# Fitting a nanobody to the strands of a DUF4426 protein

The site on this DUF4426 domain-containing protein from Cellvibrionales posed a mixed chemical problem. Its strands presented hydrophobic side chains beside charged ones and exposed backbone groups. A binder had to cover the greasy surface while making up for the hydrogen bonds that polar neighbours lose when water leaves.

Target sequence: MINLKKIILFYFLAFFSLPSLAEKKPYIDFGEYRVFFSAFNSSFILPKIAGIYGIARGKDKGLVTVGVTLNGKIGGEEVDINGNISNMLAQKQKLNFVEIKDQDAIYYIAPFEYYNEDILKFTINVKPNKGGENFPISFQKKFYYEK

Starting nanobody: QVQLVESGGGLVQAGDSLRLSCAASGRTLSNYLFAWFRQAPGKEREFVAAIMWSYGMTYYADSVRGRFTISKDNAKNTVNLRMNSLKSEDTAIYYCAALELPKKIKLRSLEQYSYWGQGTQVTVSS

Here is the predicted structure of the unmutated complex.
Amino acid sequence: MINLKKIILFYFLAFFSLPSLAEKKPYIDFGEYRVFFSAFNSSFILPKIAGIYGIARGKDKGLVTVGVTLNGKIGGEEVDINGNISNMLAQKQKLNFVEIKDQDAIYYIAPFEYYNEDILKFTINVKPNKGGENFPISFQKKFYYEK
Amino acid sequence: QVQLVESGGGLVQAGDSLRLSCAASGRTLSNYLFAWFRQAPGKEREFVAAIMWSYGMTYYADSVRGRFTISKDNAKNTVNLRMNSLKSEDTAIYYCAALELPKKIKLRSLEQYSYWGQGTQVTVSS
């Protein structure tokens, strides 16, 4: 029977598929490890405030999330993680990841900023704390301002 | 310093809904995680729900998932907990708590939360 912790991790991982580009998987496997990732708009501006922002609007906020699992083990894996994003002008933002532990679930989140219609390339390196290989993650996504 | 004041507790019947509010003041809230904890008589304080102010990420204890909704109101600087389908097991003092985001968060660990309200009583009669 599926336990509640696997259900919580599965629900979190299902969000990875919502903002995906066509043909992109919600994860990449590295041996016995599986790395899940997603990036999405995370602004909490109400529509009325967004209207005011439309006149003098700066960047919107996004969030990238990363989770790592090991085959045959319940829960998430602690990793060393770093990364950056670049836009089409080769301007870079460092991704400052925060580790979140919720019981056995472990994930990493980092905020970023973007302008409307930015195409952002994410370059993220993940290394399990136990040592071993670095798992490079690269993906691209176009972002729009929240209406 | 962040100050937290809960309101909205009371006596309700099983199956009813109730909305708790946590007013936050004292500094900019953008770099904070807010949480509700609860403590039933004779039990340890337990995690209920959390929200990251700037990012909107929400978290729920399994016992309340699907019944409770945590949210925020930027205009009022409040964190709200809408509690639907209340059960007698939900009877507790509910505490609002806040944590300035560190590099690592143990979401359900009481010791990480630096600011606490004084609590509001919720009583659910069967």
């Amino acid at each position: 029977m599926i336990n509640l912790k696997k259900i919580i991790l599965f629900y979190f991982l299902a969000f990875f598929s919502l903002p995906s580009l066509a043909e992109k998987k919600p994860y990449i496997d590295f041996g016995e490890y599986r790395v899940f990732f997603s990036a999405f708009n995370s602004s909490f501006i109400l529509p009325k405030i967004a209207g005011i922002y439309g006149i003098a609007r700066g960047k919107d906020k996004g969030l990238v999330t990363v989770g790592v699992t090991l085959n045959g083990k319940i829960g998430g894996e602690e990793v060393d993680i770093n990364g950056n994003i670049s836009n089409m002008l080769a301007q870079k933002q460092k991704l400052n990841f925060v580790e979140i532990k919720d019981q056995d679930a472990i994930y990493y989140i980092a905020p970023f900023e973007y302008y409307n219609e930015d195409i952002l390339k994410f370059t993220i390196n993940v290394k399990p704390n136990k040592g071993g290989e670095n798992f490079p993650i690269s993906f691209q996504k176009k972002f729009y301002y929240e209406k | 310093q962040v100050q937290l004041v809960e309101s909205g507790g009371g006596l309700v019947q099983a199956g009813d809904s109730l909305r708790l509010s946590c007013a936050a003041s004292g500094r900019t809230l953008s770099n904070y995680l807010f949480a509700w904890f609860r403590q039933a008589p004779g039990k340890e304080r337990e995690f209920v729900a959390a929200i990251m102010w700037s990012y909107g990420m929400t978290y729920y204890a399994d016992s309340v998932r699907g019944r409770f909704t945590i949210s925020k109101d930027n205009a009022k600087n409040t964190v709200n907990l809408r509690m639907n389908s209340l059960k007698s097991e939900d009877t507790a003092i509910y505490y609002c708590a806040a944590l300035e985001l560190p590099k690592k968060i143990k979401l359900r660990s009481l010791e990480q939360y630096s600011y606490w309200g004084q609590g509001t009583q919720v009583t659910v009669s069967s």

Nothing was measured in a lab: the structures were predicted, and each outcome was judged by a computed interface score. Numbering runs sequentially along each chain, not by an antibody scheme.

Initially, the nanobody's CDR2 loop covered target L63, I100, Y107, I109 and P111. Its CDR3 loop paired backbone to backbone with target E99 and K101, and formed a salt bridge with target D102. Each variant was built on the best nanobody so far, the working design, and compared with it.

## 1. Y59->F

Binder Y59, in CDR2, rested against target Y107. Removing its hydroxyl was predicted to strengthen binding, and F59 entered the working design. The ring now touched target I100 as well, in a shifted pose, suggesting that it had settled further onto the hydrophobic surface.

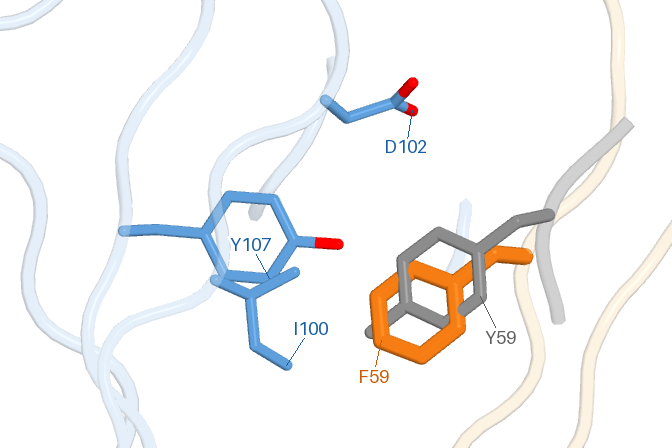
Y59->F near target I100, D102 and Y107, with the old side chain gray, the new one orange and target residues blue. The close-ups each come from a single predicted structure, whose polar contacts are dashed; only those that persist from model to model count as bonds in the text.

## 2. Y55->F, T58->I and F59->Y

In CDR2, Y55 lay against target L63, V98, I109 and P111, T58 had no lasting partner, and F59 touched target I100 and Y107. The modelled interaction got weaker, so the variant was dropped. F55 retained only target P111, while Y59 traded its packing for a hydrogen bond to target Y107. Reduced hydrophobic contact may explain the loss.

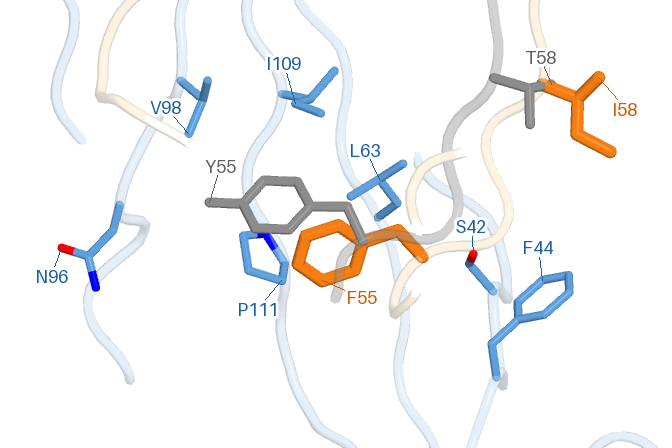
Y55->F and T58->I, with target L63, V98, I109 and P111.

## 3. I51->F, G56->W and R108->K

Binder I51 made no consistent contact, and G56 grazed target F44. In CDR3, R108 formed the salt bridge with target D102 and both packed against and hydrogen-bonded to target Q103. A large predicted loss ruled this variant out. No reliable pose emerged, so crowding by the rings and the loss of arginine's branched bonding group remain only possibilities.

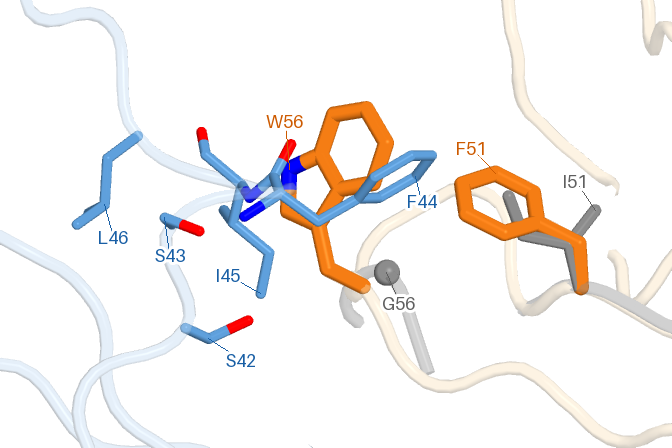
G56->W and I51->F laid onto the earlier pose, near target S42, F44 and L46.

## 4. Y55->F

This time binder Y55, which covered target L63, V98, I109 and P111, was replaced alone. Predicted binding was essentially unchanged, and tyrosine stayed. F55 kept target L63 and P111 and gained a backbone hydrogen bond to target S42, perhaps offsetting its narrower packing.

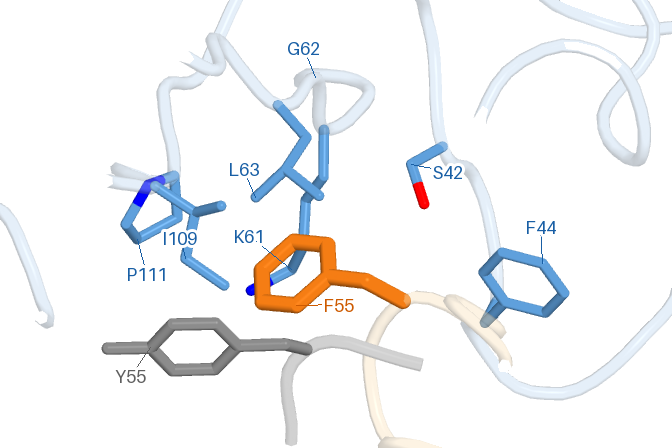
Y55->F beside target S42, L63, I109 and P111.

## 5. F59->I, K104->I and I105->D

Binder F59 touched target I100 and Y107, and K104 leaned on target E99. I105 packed against target V98 and I100 while its backbone paired with target E99 and K101. The variant was predicted to bind far more weakly and was discarded. Its pose was uncertain. Putting aspartate's charge against hydrophobic residues could be costly, though that replacement was not isolated.

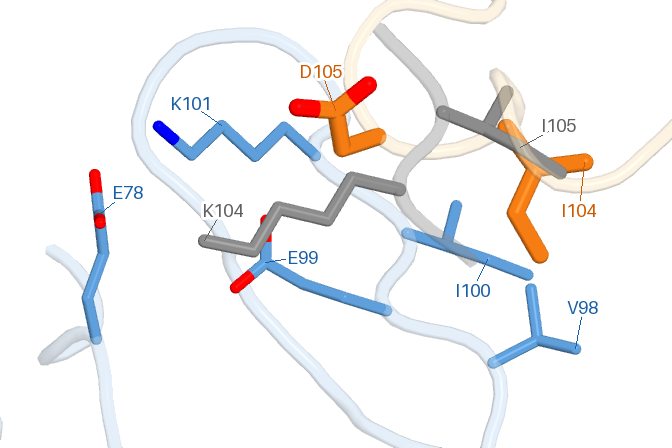
I105->D and K104->I laid onto the earlier pose, along target V98 to K101.

## 6. K106->E

Binder K106 lay alongside target K101. Reversing its charge left the modelled interaction about as strong, and lysine was retained. E106 packed against the same neighbour without a salt bridge, so the opposite charges apparently added little.

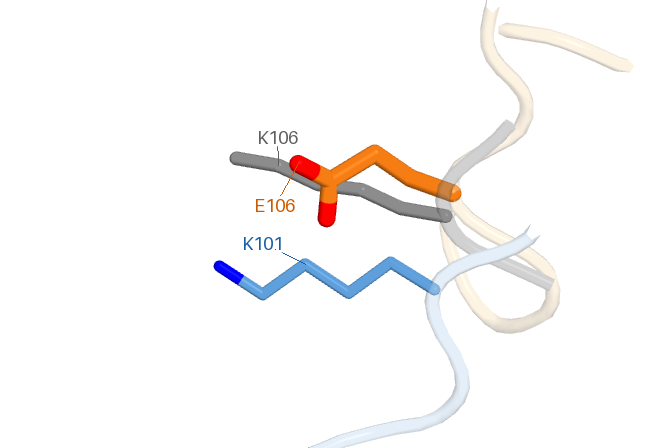
K106->E next to target K101.

## 7. F59->V, K106->L and R108->T

Binder F59 contacted target I100 and Y107, K106 met target K101, and R108 held target D102 and Q103. By the score, the combination was far inferior, and it went no further. It could not be placed with confidence. Losing a ring and a salt bridge together is a plausible cause.

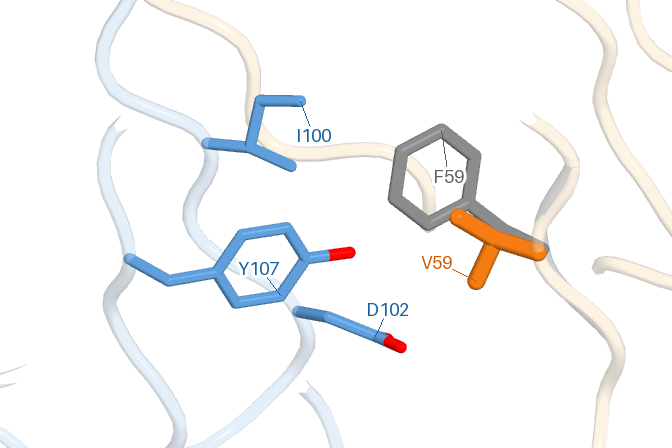
F59->V laid onto the earlier pose, near target I100, D102 and Y107.

## 8. T58->P

Binder T58 had no persistent contact with the target. Proline brought neither a predicted gain nor a loss and was not adopted. The pose moved, but P58 also found no steady partner, probably explaining the tolerance.

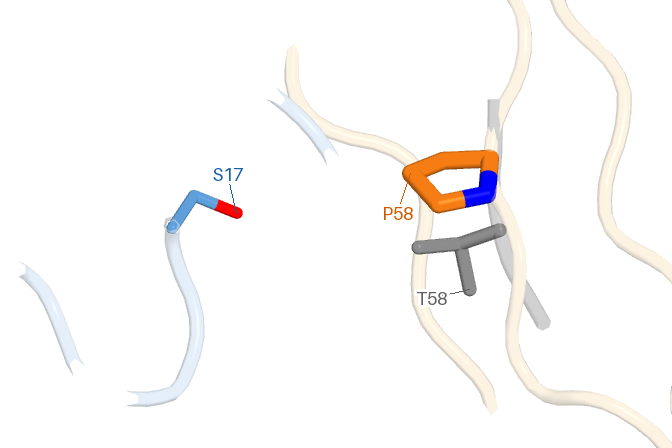
T58->P, shown with target S17.

## 9. Y55->W

Binder Y55 still sat on target L63, V98, I109 and P111. With tryptophan, the nanobody was predicted to bind more tightly, and it became the working design. W55 kept those partners, reached target F44 and made a backbone hydrogen bond to target S42. The broader ring likely covered the hydrophobic patch better, although binder F59 lost target Y107 as the pose shifted.

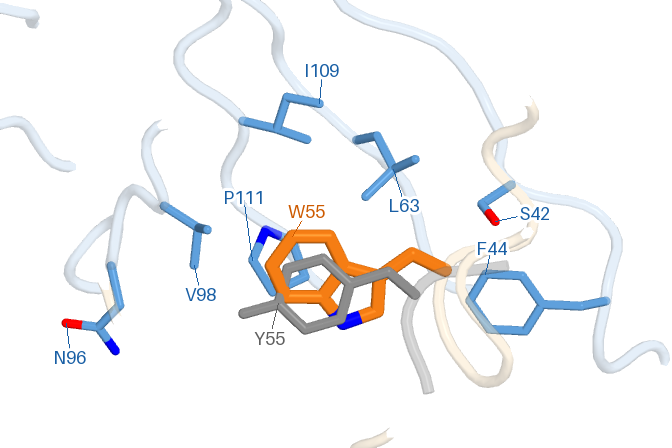
Y55->W among target S42, F44, L63, V98, I109 and P111.

## 10. F59->H

Binder F59 now packed only against target I100. Histidine was predicted to weaken binding, so phenylalanine remained. H59 touched and hydrogen-bonded to target Y107, but W55 lost its bond to target S42 and I105 lost target I100. The new polar contact may not have repaid that rearrangement.

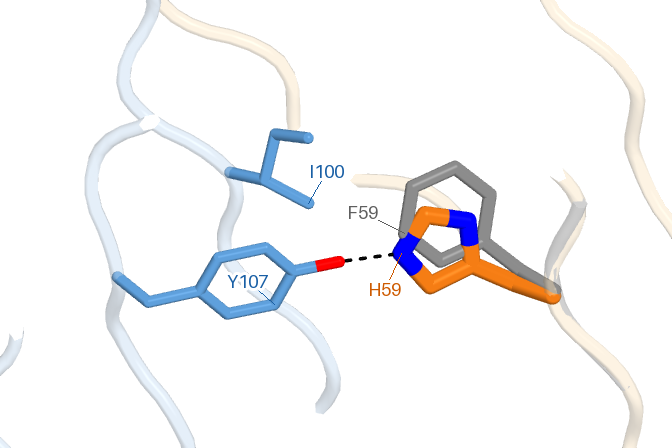
F59->H near target I100 and Y107, with the old binder laid onto the new pose.

## 11. S54->T, F59->Y and I105->T

Binder S54 brushed target F44, and F59 touched target I100. I105 combined backbone pairing with packing on target V98 and I100. The modelled interaction became much weaker, and the working design stood. Without a trustworthy pose the cause is unclear, but added polarity at binder positions 59 and 105 may have contributed.

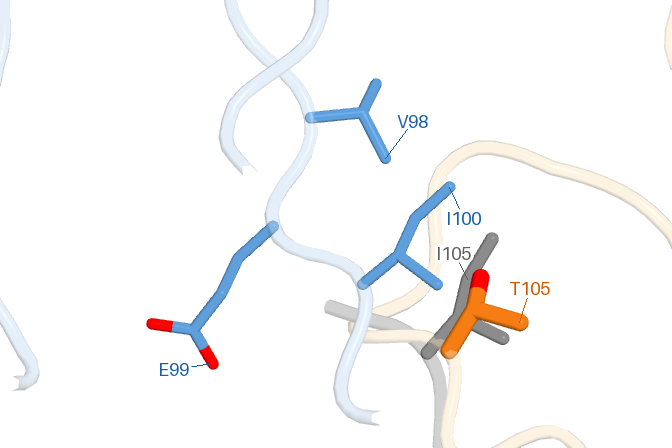
I105->T laid onto the earlier pose, beside target V98, E99 and I100.

## 12. F59->R

Arginine replaced the binder ring that rested on target I100. The result was a predicted loss, and it was not kept. R59 only skimmed target D102 and Y107, apparently giving up packing without earning a salt bridge.

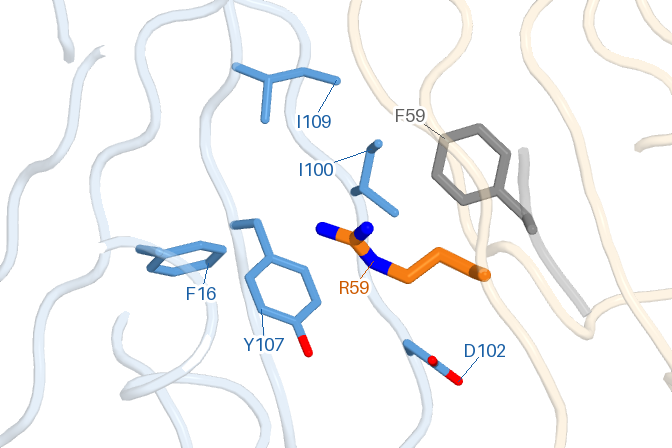
F59->R with target I100, D102, Y107 and I109.

## 13. F59->H, P102->Y and K106->N

Binder F59 packed against target I100, while P102 and K106 made only glancing contact with target V98 and K101, respectively. Together the replacements gave a predicted gain, and all were carried forward.

In a shifted pose, H59 hydrogen-bonded to target D102 and Y107 and packed against the latter. Binder M52 gained target Y107 and I109, though W55 and I105 lost target V98. Binder Y102 and N106 remained peripheral. Since histidine alone had scored worse, one or both may have helped indirectly by adjusting CDR3, but their own contacts do not explain the gain.

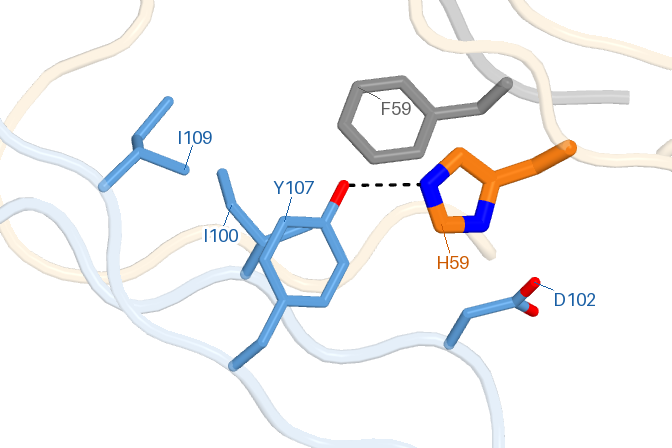
F59->H among target I100, D102, Y107 and I109.

## 14. I105->V

Binder I105 touched target I100 and paired with the backbone of target E99 and K101. The variant was about level by the score, and isoleucine stayed. V105 preserved all these contacts, suggesting that a smaller branched hydrophobic side chain sufficed.

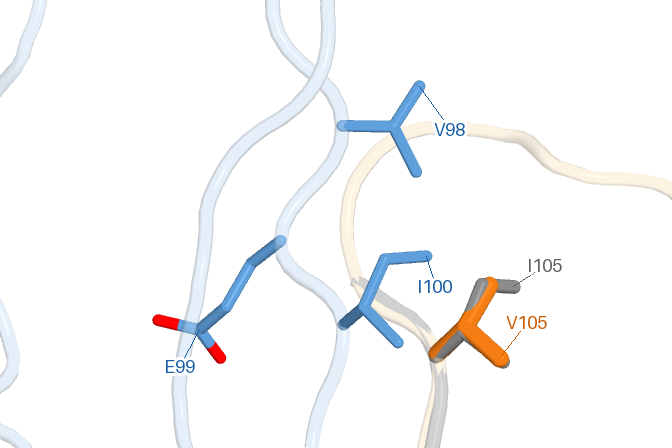
I105->V near target V98, E99 and I100, with the old binder laid onto the new pose.

## 15. W55->H

Binder W55 lay across target S42, G62, L63 and P111. Histidine was predicted to weaken binding greatly and was rejected. H55 kept only target L63 and picked up target F40. Its smaller, more polar ring probably covered the patch poorly.

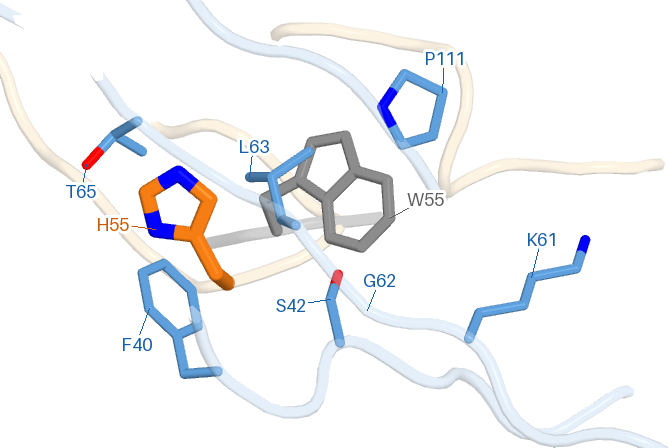
W55->H with target F40, S42, G62, L63 and P111.

## What this target wants

The best design was variant 13, which was predicted to bind far more tightly than the start and had a confidently modelled interface. It carried Y55->W, Y59->H, P102->Y and K106->N.

Final nanobody: QVQLVESGGGLVQAGDSLRLSCAASGRTLSNYLFAWFRQAPGKEREFVAAIMWSWGMTHYADSVRGRFTISKDNAKNTVNLRMNSLKSEDTAIYYCAALELYKKINLRSLEQYSYWGQGTQVTVSS

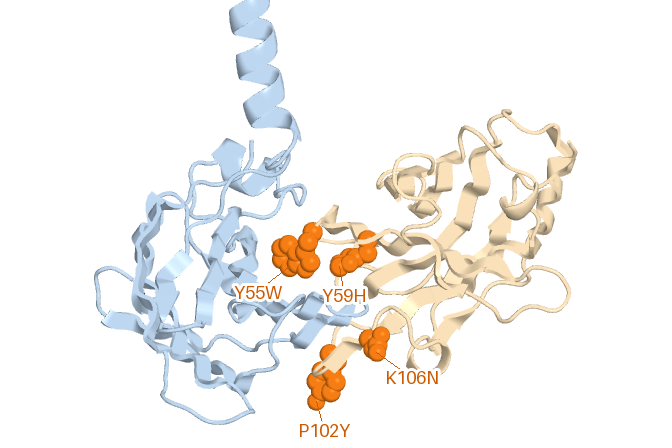
The final complex, with the target pale blue, the binder pale orange and side chains that differ from the start as orange spheres.

In CDR2, the predictions favor a large aromatic at binder position 55, preferably tryptophan, over target L63 and P111. Binder M52 covered target I100, Y107 and I109, although it was never varied. Position 59 depended on context: phenylalanine won among single replacements, while histidine bridging target D102 and Y107 was favored only alongside binder Y102 and N106.

In CDR3, the favored designs paired the backbone of binder residues 103, 105 and 107 with target E99 and K101. They had isoleucine or valine at 105 against target I100, and kept R108 on target D102 and Q103.

The predictions argue against histidine at binder position 55 and arginine at 59. Polar residues at 105, bulky rings at 51 and 56, and replacing R108 also look risky, though these were tried only in combinations.